# Substitutions in a minibinder against a secreted Streptomycetaceae protein

The target was a secreted protein from Streptomycetaceae, or possibly one domain of it.

Target sequence: MAAVIVGLGVWWLLKSLADSWAPPDDHVAASDRRVCPQTSMNNDPLADATSHFELVLPRGATGVVFTATVGGLQGDSDLSLRFTTTAAGLASFLTASRISPPTPTTRVTDGDWTIFPSSSKPTGPCGLTPPVGPHMVYSQDQPDGPMGSSPRSVAVDMTDPAHPVVWVDALDI

Starting binder sequence: SSPFNVYEVYEYYRDNFPPEVQEILEELAKKYRYDPDAFLEEARRRLEEAGYIGWYYYLLILIHYAKVLQQ

Predicted starting complex, target first:
């Protein structure tokens, strides 16, 4: 009786540690073609990540690619996401996700943000990189409530204003 | 339903724009108060001509954002 309980406890502890060290199990996200195949880390479902960061993707978003971890090794969560939408879809995304348009403060006159800390500007999923230039609009905020310390960085590519491309990084550490 | 008023939106965000852009947008927002498409088309032209095209993309996001909030 006691030996079985101790053995199960030790086994459970070792399994928990091994799961923490194992390469990501991409079986959870394997059926979602929007997950980046170049990223071998464990990817959680997009809906779990967007729910965690209080992000509401617009209906009819296209070109969706992402990487996501919810509740990593130290409870860390992160999301890197790109999608294409319409002007109305962009506005719905911002309002439903409670992302205010940026207030220009330290922005340079060429339309670029001040350089964020190393975790700042969206870096793009799957080795994709957001373009730079005057057609880019950046925003960063911290949502209210339990996730209020979880910054969300958004870059909007307005090269085609009818079909803006949205780049999102979100991090909860 | 009230028509969408670009002048009220511009006035709410006015202090976010530099004075040179404010002069352009104030004129256009009064002229096209209830015509956001015409407002944005002329704003694009005037801001690009004056070297402020980045402020047009910011304005474009603001106007669409405000339209959703009105709904």
């Amino acid at each position: 009786m006691a030996a079985v309980i101790v053995g199960l406890g030790v086994w459970w502890l070792l399994k928990s540690l091994a799961d923490s060290w194992a390469p990501p199990d991409d079986h959870v996200a394997a059926s979602d073609r929007r997950v980046c195949p170049q990223t071998s880390m464990n990817n959680d479902p997009l809906a779990d990540a967007t729910s965690h960061f209080e992000l509401v993707l617009p209906r009819g978003a296209t070109g969706v690619v992402f990487t996501a971890t919810v509740g990593g090794l130290q409870g860390d969560s992160d999301l890197s996401l790109r999608f294409t939408t319409t002007a109305a879809g962009l506005a719905s995304f911002l309002t439903a996700s409670r992302i205010s348009p940026p207030t220009p403060t330290t922005r340079v006159t060429d339309g670029d943000w001040t350089i964020f800390p190393s975790s700042s500007k969206p870096t793009g999923p799957c080795g994709l990189t957001p373009p730079v230039g005057p057609h880019m609009v950046y925003s960063q905020d911290q949502p209210d409530g339990p996730m209020g310390s979880s910054p969300r960085s958004v870059a909007v590519d307005m090269t085609d204003p009818a079909h803006p491309v949205v780049w999102v990084d979100a991090l909860d550490i | 339903s009230s028509p969408f008023n670009v002048y009220e939106v511009y006035e709410y965000y006015r202090d976010n724009f530099p004075p040179e852009v404010q002069e352009i947008l104030e004129e256009l927002a009064k002229k096209y108060r209830y015509d956001p498409d015409a407002f944005l088309e002329e704003a694009r032209r005037r801001l690009e001509e004056a070297g402020y095209i980045g402020w047009y993309y910011y304005l474009l996001i603001l106007i669409h954002y405000a339209k959703v909030l009105q709904q």

All structures were computed, as was every judgment of whether a change helped, harmed or preserved binding; nothing was measured.

## Y58M

In the starting design, which served as the initial reference, binder Y58 on helix 4 lay against the target's P102 and P104 and hydrogen-bonded to the P102 backbone. Introducing Y58M compromised the predicted affinity.

The mutant could not be placed on the target with confidence and was set aside. Methionine has neither a hydroxyl nor a flat ring to lay against prolines, and either loss could have mattered.

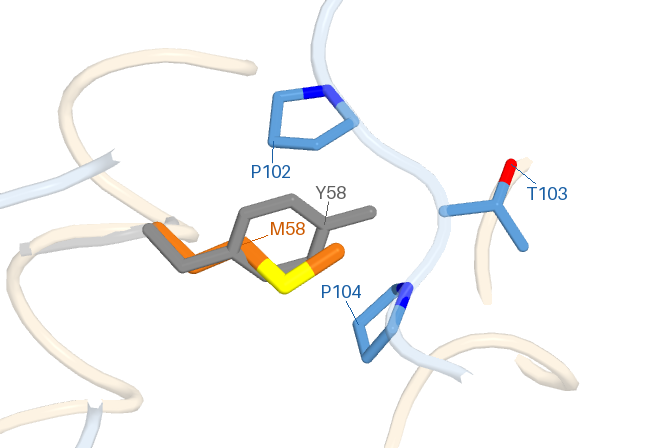
Y58M laid onto the reference pose near P102, T103 and P104, with the old side chain in gray, the new one in orange and target residues in blue. Here and below, any dashes link polar atoms that lie close in one sampled model; the text goes by what most predictions agree on, which may be fewer bonds.

## W55Y

Binder W55, also on helix 4, rested on the target's P104. Next to the reference, the W55Y mutant was predicted to bind about equally well.

The tyrosine touched target V108 instead. One aromatic contact may have compensated for the other, and the reference kept its tryptophan.

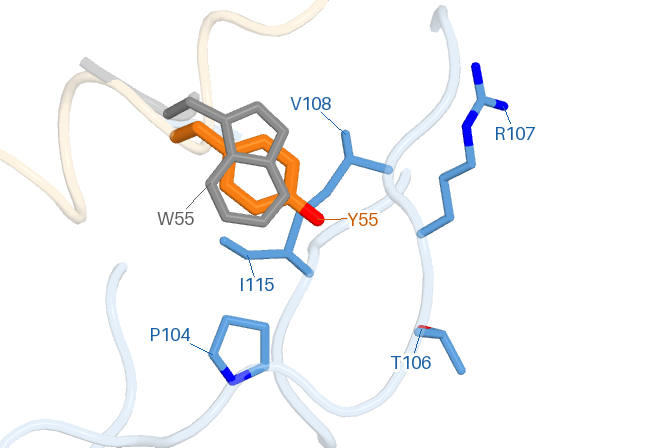
W55Y with target residues P104, T106, R107, V108 and I115.

## Y57F

The ring of binder Y57 sat against the target's P134, H135 and M158. The modelling suggested that Y57F left the binder about as potent as the reference.

Phenylalanine kept those partners and also reached target P161. The hydroxyl therefore seemed dispensable, but removing it brought no clear gain and the substitution was not retained.

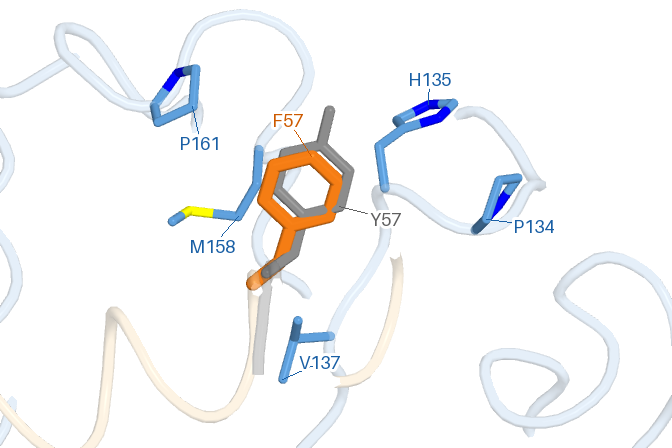
Y57F with target residues P134, H135, V137, M158 and P161.

## I61R

Binder I61, in the middle of helix 4, nestled among the target's L90, V137, V156 and M158. After I61R, predicted binding was greatly reduced.

No reliable pose emerged, and the mutant was dropped. Those target side chains are all nonpolar, so arginine would probably have had to give up water around its charge with nothing to pair with in return.

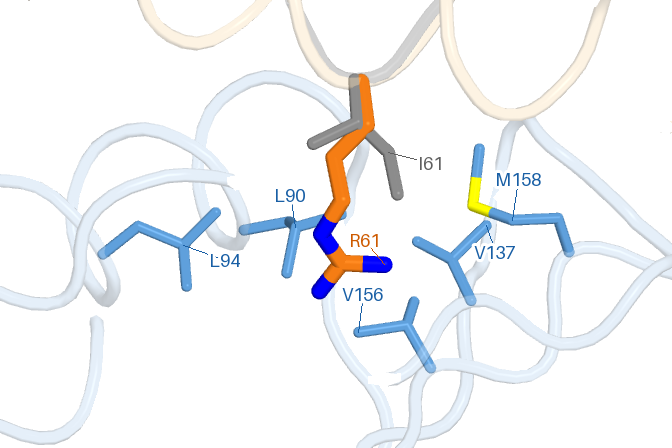
I61R laid onto the reference pose among target residues L90, L94, V137, V156 and M158.

## N5S

N5 lay in a loop near the binder's N terminus and had no persistent contact with the target. With N5S introduced, the predicted affinity was essentially conserved.

Serine did not engage the target either. Exchanging small polar residues away from the interface plausibly changed little, and N5 stayed.

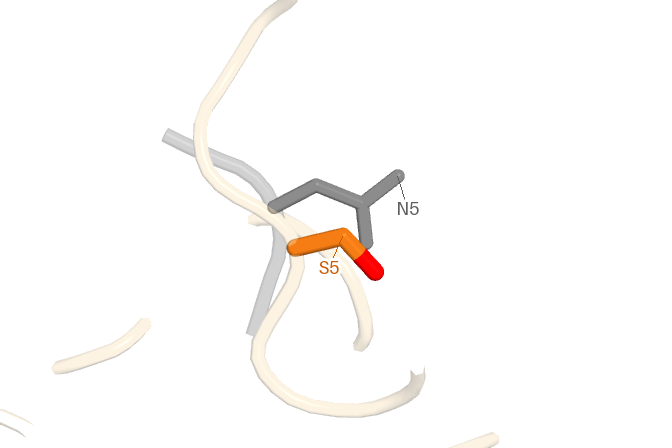
N5S, with no target residue near enough to be drawn.

## I61K

This mutant put lysine in place of binder I61, the residue seated against the target's L90, V137, V156 and M158. It was predicted to bind far worse than the reference.

Its pose was uncertain, and it was discarded. Lysine is slimmer than arginine but also charged, which strengthened the inference that this hydrophobic pocket could not accommodate a positive charge.

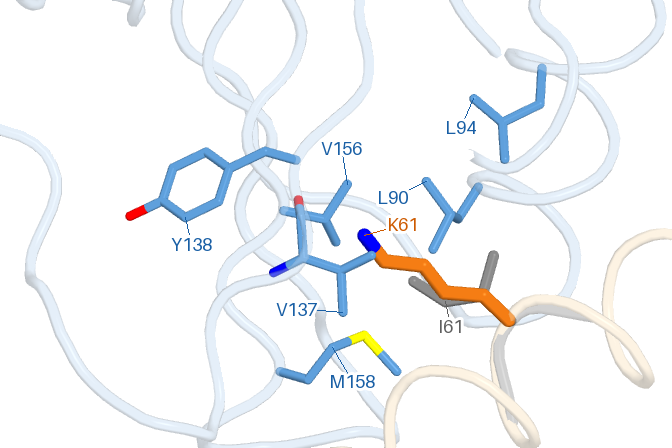
I61K laid onto the reference pose among target residues L90, L94, V137, Y138, V156 and M158.

## I53Y

Binder I53, toward the start of helix 4, touched the target's P134. I53Y appeared in the calculations to make the binder less potent than the reference.

Without a dependable pose, the cause remained open. The larger ring may have fitted poorly beside P134 or disturbed the binder's own packing. Isoleucine was kept.

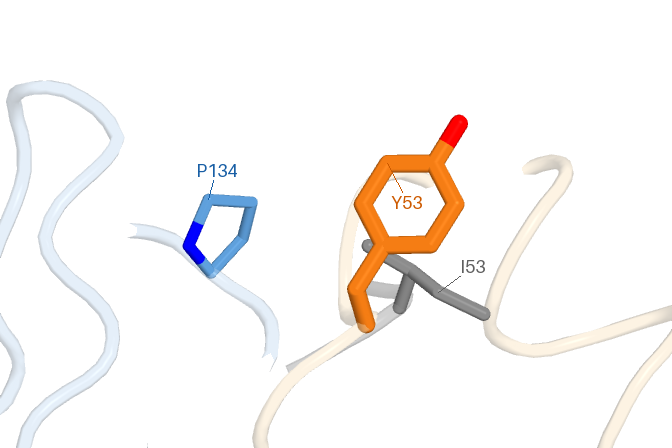
I53Y beside target residue P134.

## L62K

Binder L62, on helix 4, leaned on the target's P101. Predicted binding after L62K was reduced.

This mutant also lacked a trustworthy placement and was not pursued. A proline ring offers a nonpolar surface, which a branched leucine probably covered better than a flexible, charged lysine could.

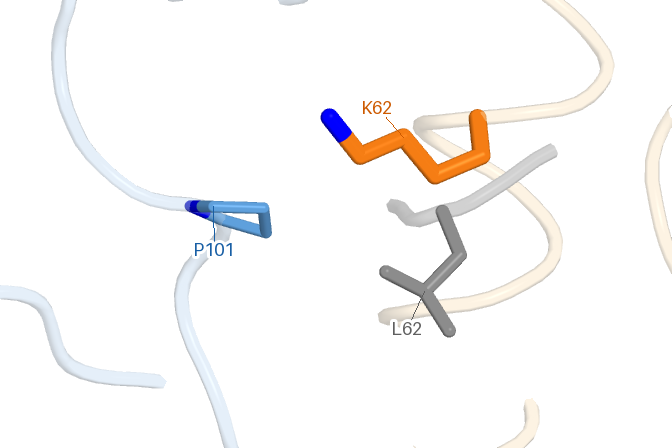
L62K beside target residue P101.

## L69I

Near the end of helix 4, binder L69 met T95 on a target helix. Introducing L69I gave a predicted affinity close to that of the reference.

Isoleucine only grazed T95, which suggested that close contact here was not essential when the side chain kept its size and aliphatic character. The reference was unchanged.

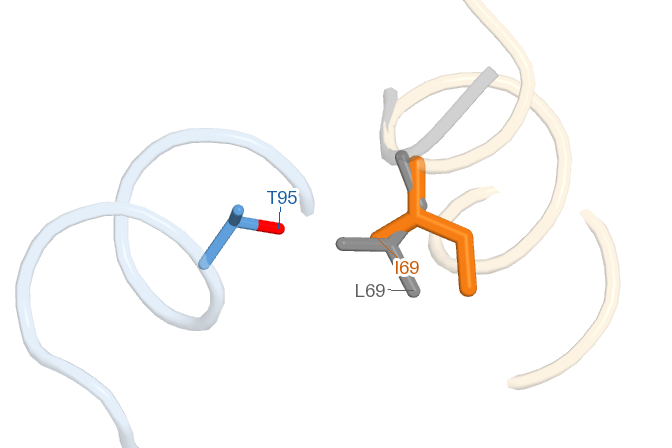
L69I beside target residue T95.

## L60V

Binder L60, on helix 4, contacted the target's loop residues M158 and P161. Next to the reference, the L60V mutant was predicted to bind far better.

Valine kept the M158 contact and gave up P161, which binder Y57 now touched. The shorter side chain may have let the helix settle more comfortably against the loop, although so modest a rearrangement did not fully explain the size of the gain. This mutant became the reference.

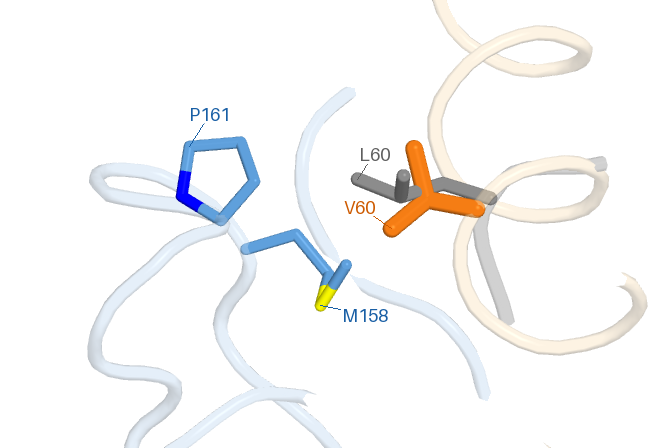
L60V with target residues M158 and P161.

## V68I

Binder V68, late in helix 4, faced A91 and T95 on a target helix. By prediction, V68I rendered the binder less potent than the new reference.

Isoleucine touched the same residues, so the contacts did not explain the decline. It may have added nonpolar bulk where that was of no use. The substitution was rejected.

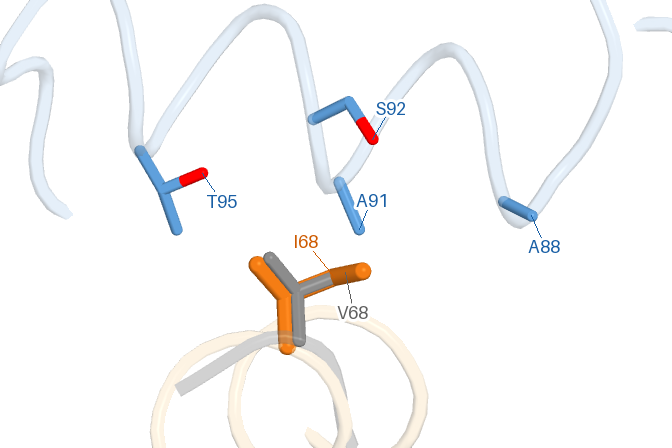
V68I with target residues A88, A91, S92 and T95.

## V68E

Here glutamate replaced the same binder valine, the one lying against the target's A91 and T95. Predicted binding after V68E was improved.

Glutamate preserved both contacts, reached target S92 and formed a hydrogen bond with it. Its methylene groups could plausibly supply the packing while its carboxylate found a polar partner. V68E joined L60V in the reference.

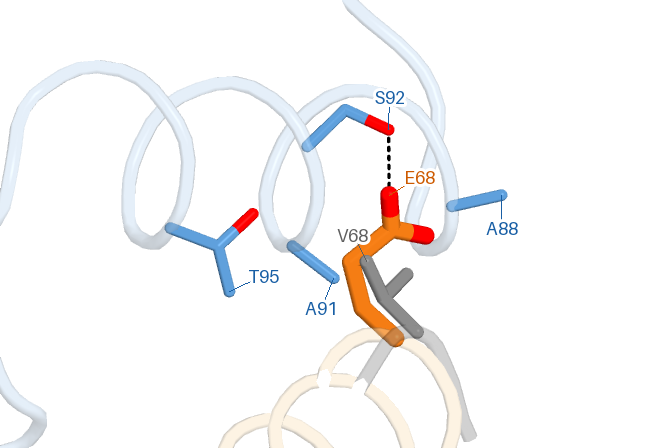
V68E with target residues A88, A91, S92 and T95.

## I61M

Binder I61 still occupied the pocket formed by the target's L90, V137, V156 and M158. Introducing I61M severely compromised the predicted affinity.

Methionine held on to V137 but otherwise shifted to target L94 and P102, and binder Y57 lost target P161. Since an uncharged replacement also fared badly, charge was unlikely to be the whole story at this position: the pocket seemed to favor isoleucine's compact, branched shape. I61 was retained.

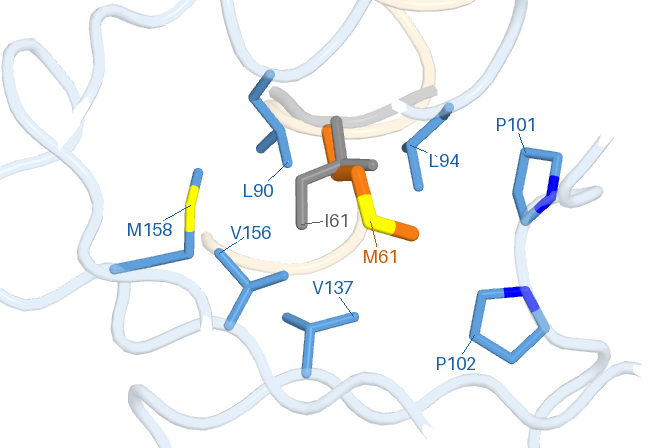
I61M among target residues L90, L94, P101, P102, V137, V156 and M158.

## Y57H

In the reference, binder Y57 now spanned the target's P134, H135, M158 and P161. The Y57H mutant was predicted to bind about as well.

Histidine kept only H135 and M158, while N16 on the binder's helix 1 picked up target T103. Together with Y57F, this suggested that various aromatic rings could serve here. Tyrosine remained in place.

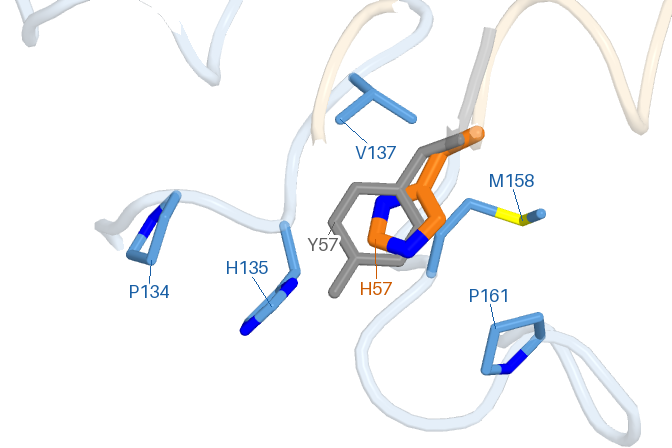
Y57H with target residues P134, H135, V137, M158 and P161.

## L69Y

Binder L69, the neighbor of the target's T95, was next exchanged for tyrosine. The calculations indicated that L69Y made the binder much less potent than the reference.

Tyrosine made only glancing contact with T95. So had isoleucine, with no predicted penalty, so the weakened contact alone was a poor explanation. The bulky ring may have been hard to accommodate at the helix end. The mutant was dropped.

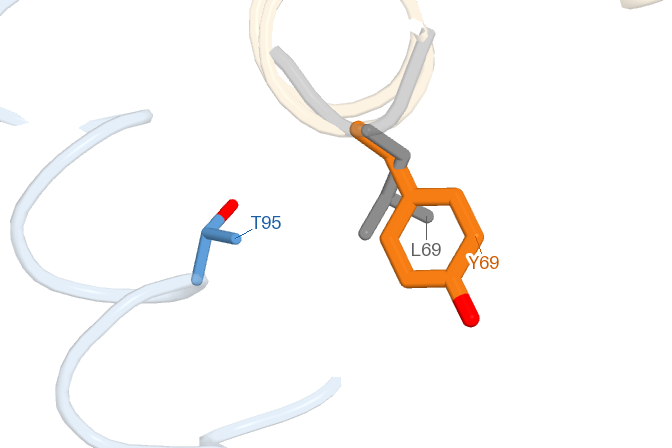
L69Y beside target residue T95.

## Y58M with V60 and E68 present

Y58M was tried again on the updated reference, where binder Y58 still lay on the target's P102 and P104 and bonded to the P102 backbone. Predicted binding was sharply reduced.

Methionine touched target T103 and P104, with no hydrogen bond. Binder I61 moved from target V137 and V156 toward P102, and binder N16 lost target P104. The tyrosine may thus have helped position the wider interface, and it was kept.

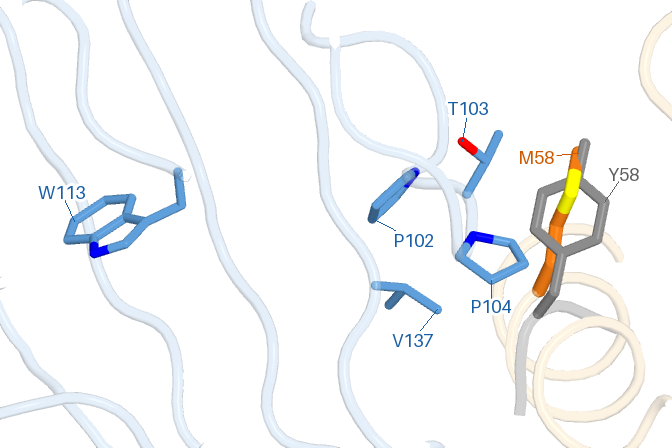
Y58M with target residues P102, T103, P104, W113 and V137.

## E68L

Binder E68 lay along the target's A91, S92 and T95 and hydrogen-bonded to S92. Introducing E68L gave a greatly compromised predicted affinity.

Leucine touched the same residues but could not form the bond. In addition, binder Y65 and L69 lost target T95, and binder I61 lost target V156. Read alongside V68I and V68E, this implied that the site rewarded a polar partner for S92 and not extra hydrophobic bulk. Glutamate stayed.

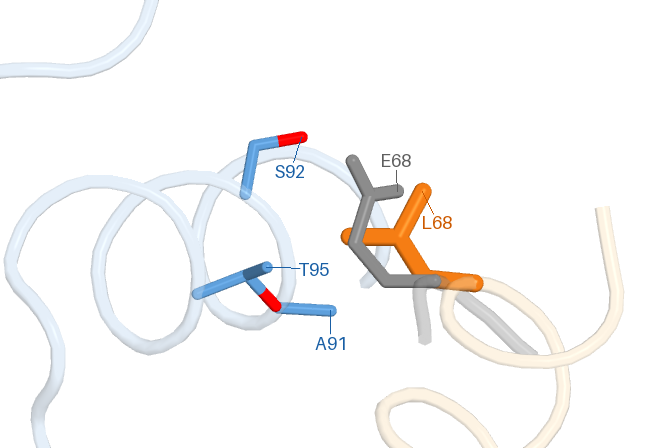
E68L with target residues A91, S92 and T95.

## G54E

Binder G54, early in helix 4, only brushed the target's P134. Next to the reference, the G54E mutant was predicted to bind better.

Glutamate rested on target P104, and the surrounding contacts shifted. Binder Y58 gained target P101 and T103 but lost its hydrogen bond to the P102 backbone, binder I61 gained target P102 and lost V137, and binder N16 released target P104.

The gain may have come from broader packing along the proline-rich loop, or from replacing glycine with a residue that better supports a helix. No charged partner was evident. The result also suggested that Y58's ring mattered more than its hydrogen bond. G54E was carried forward.

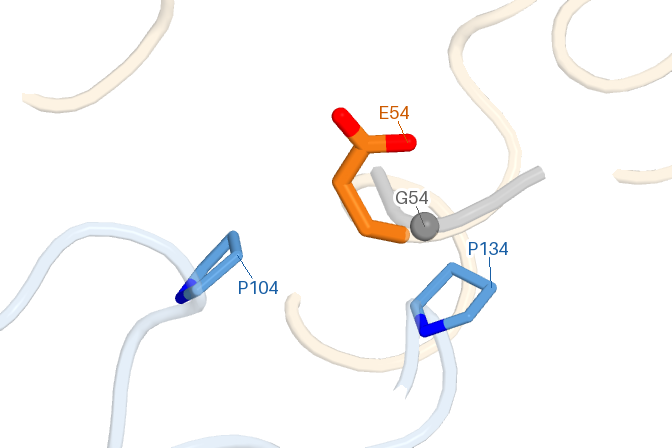
G54E with target residues P104 and P134.

## The final design

The best design combined G54E, L60V and V68E. It was predicted to bind far better than the starting design, and its interface was modelled with confidence.

Final binder sequence: SSPFNVYEVYEYYRDNFPPEVQEILEELAKKYRYDPDAFLEEARRRLEEAGYIEWYYYLVILIHYAKELQQ

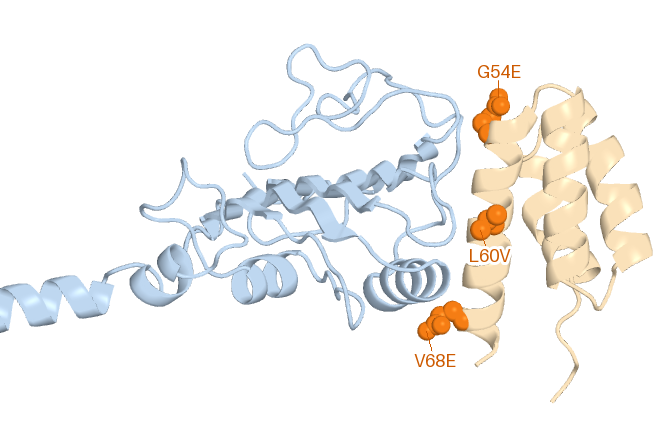
The final complex, with the target in pale blue, the binder in pale orange and the side chains that differ from the start as orange spheres.

## What the predictions favor against this target

The predictions favored an interface carried by the binder's helix 4, with isoleucine at position 61 against the target's L90, P101, P102 and M158. Arginine, lysine and methionine were all heavily penalized there. Beside it, valine was much preferred to leucine at binder position 60, facing target M158.

Along the target's proline-rich loop from P101 to T105, the preferred binder residues were glutamate at 54, tyrosine at 58 and leucine at 62, with methionine at 58 and lysine at 62 to be avoided. Binder positions 55 and 57 accepted the other aromatic rings tried, whereas 53 fared better with isoleucine than with tyrosine.

Against the target's helical surface, the predictions favored glutamate at binder position 68, bonding to target S92, over valine, isoleucine or leucine. Position 69 tolerated leucine or isoleucine but not tyrosine. Binder H64 and Y65 also contacted this surface but were never varied, so their preferences remained unknown.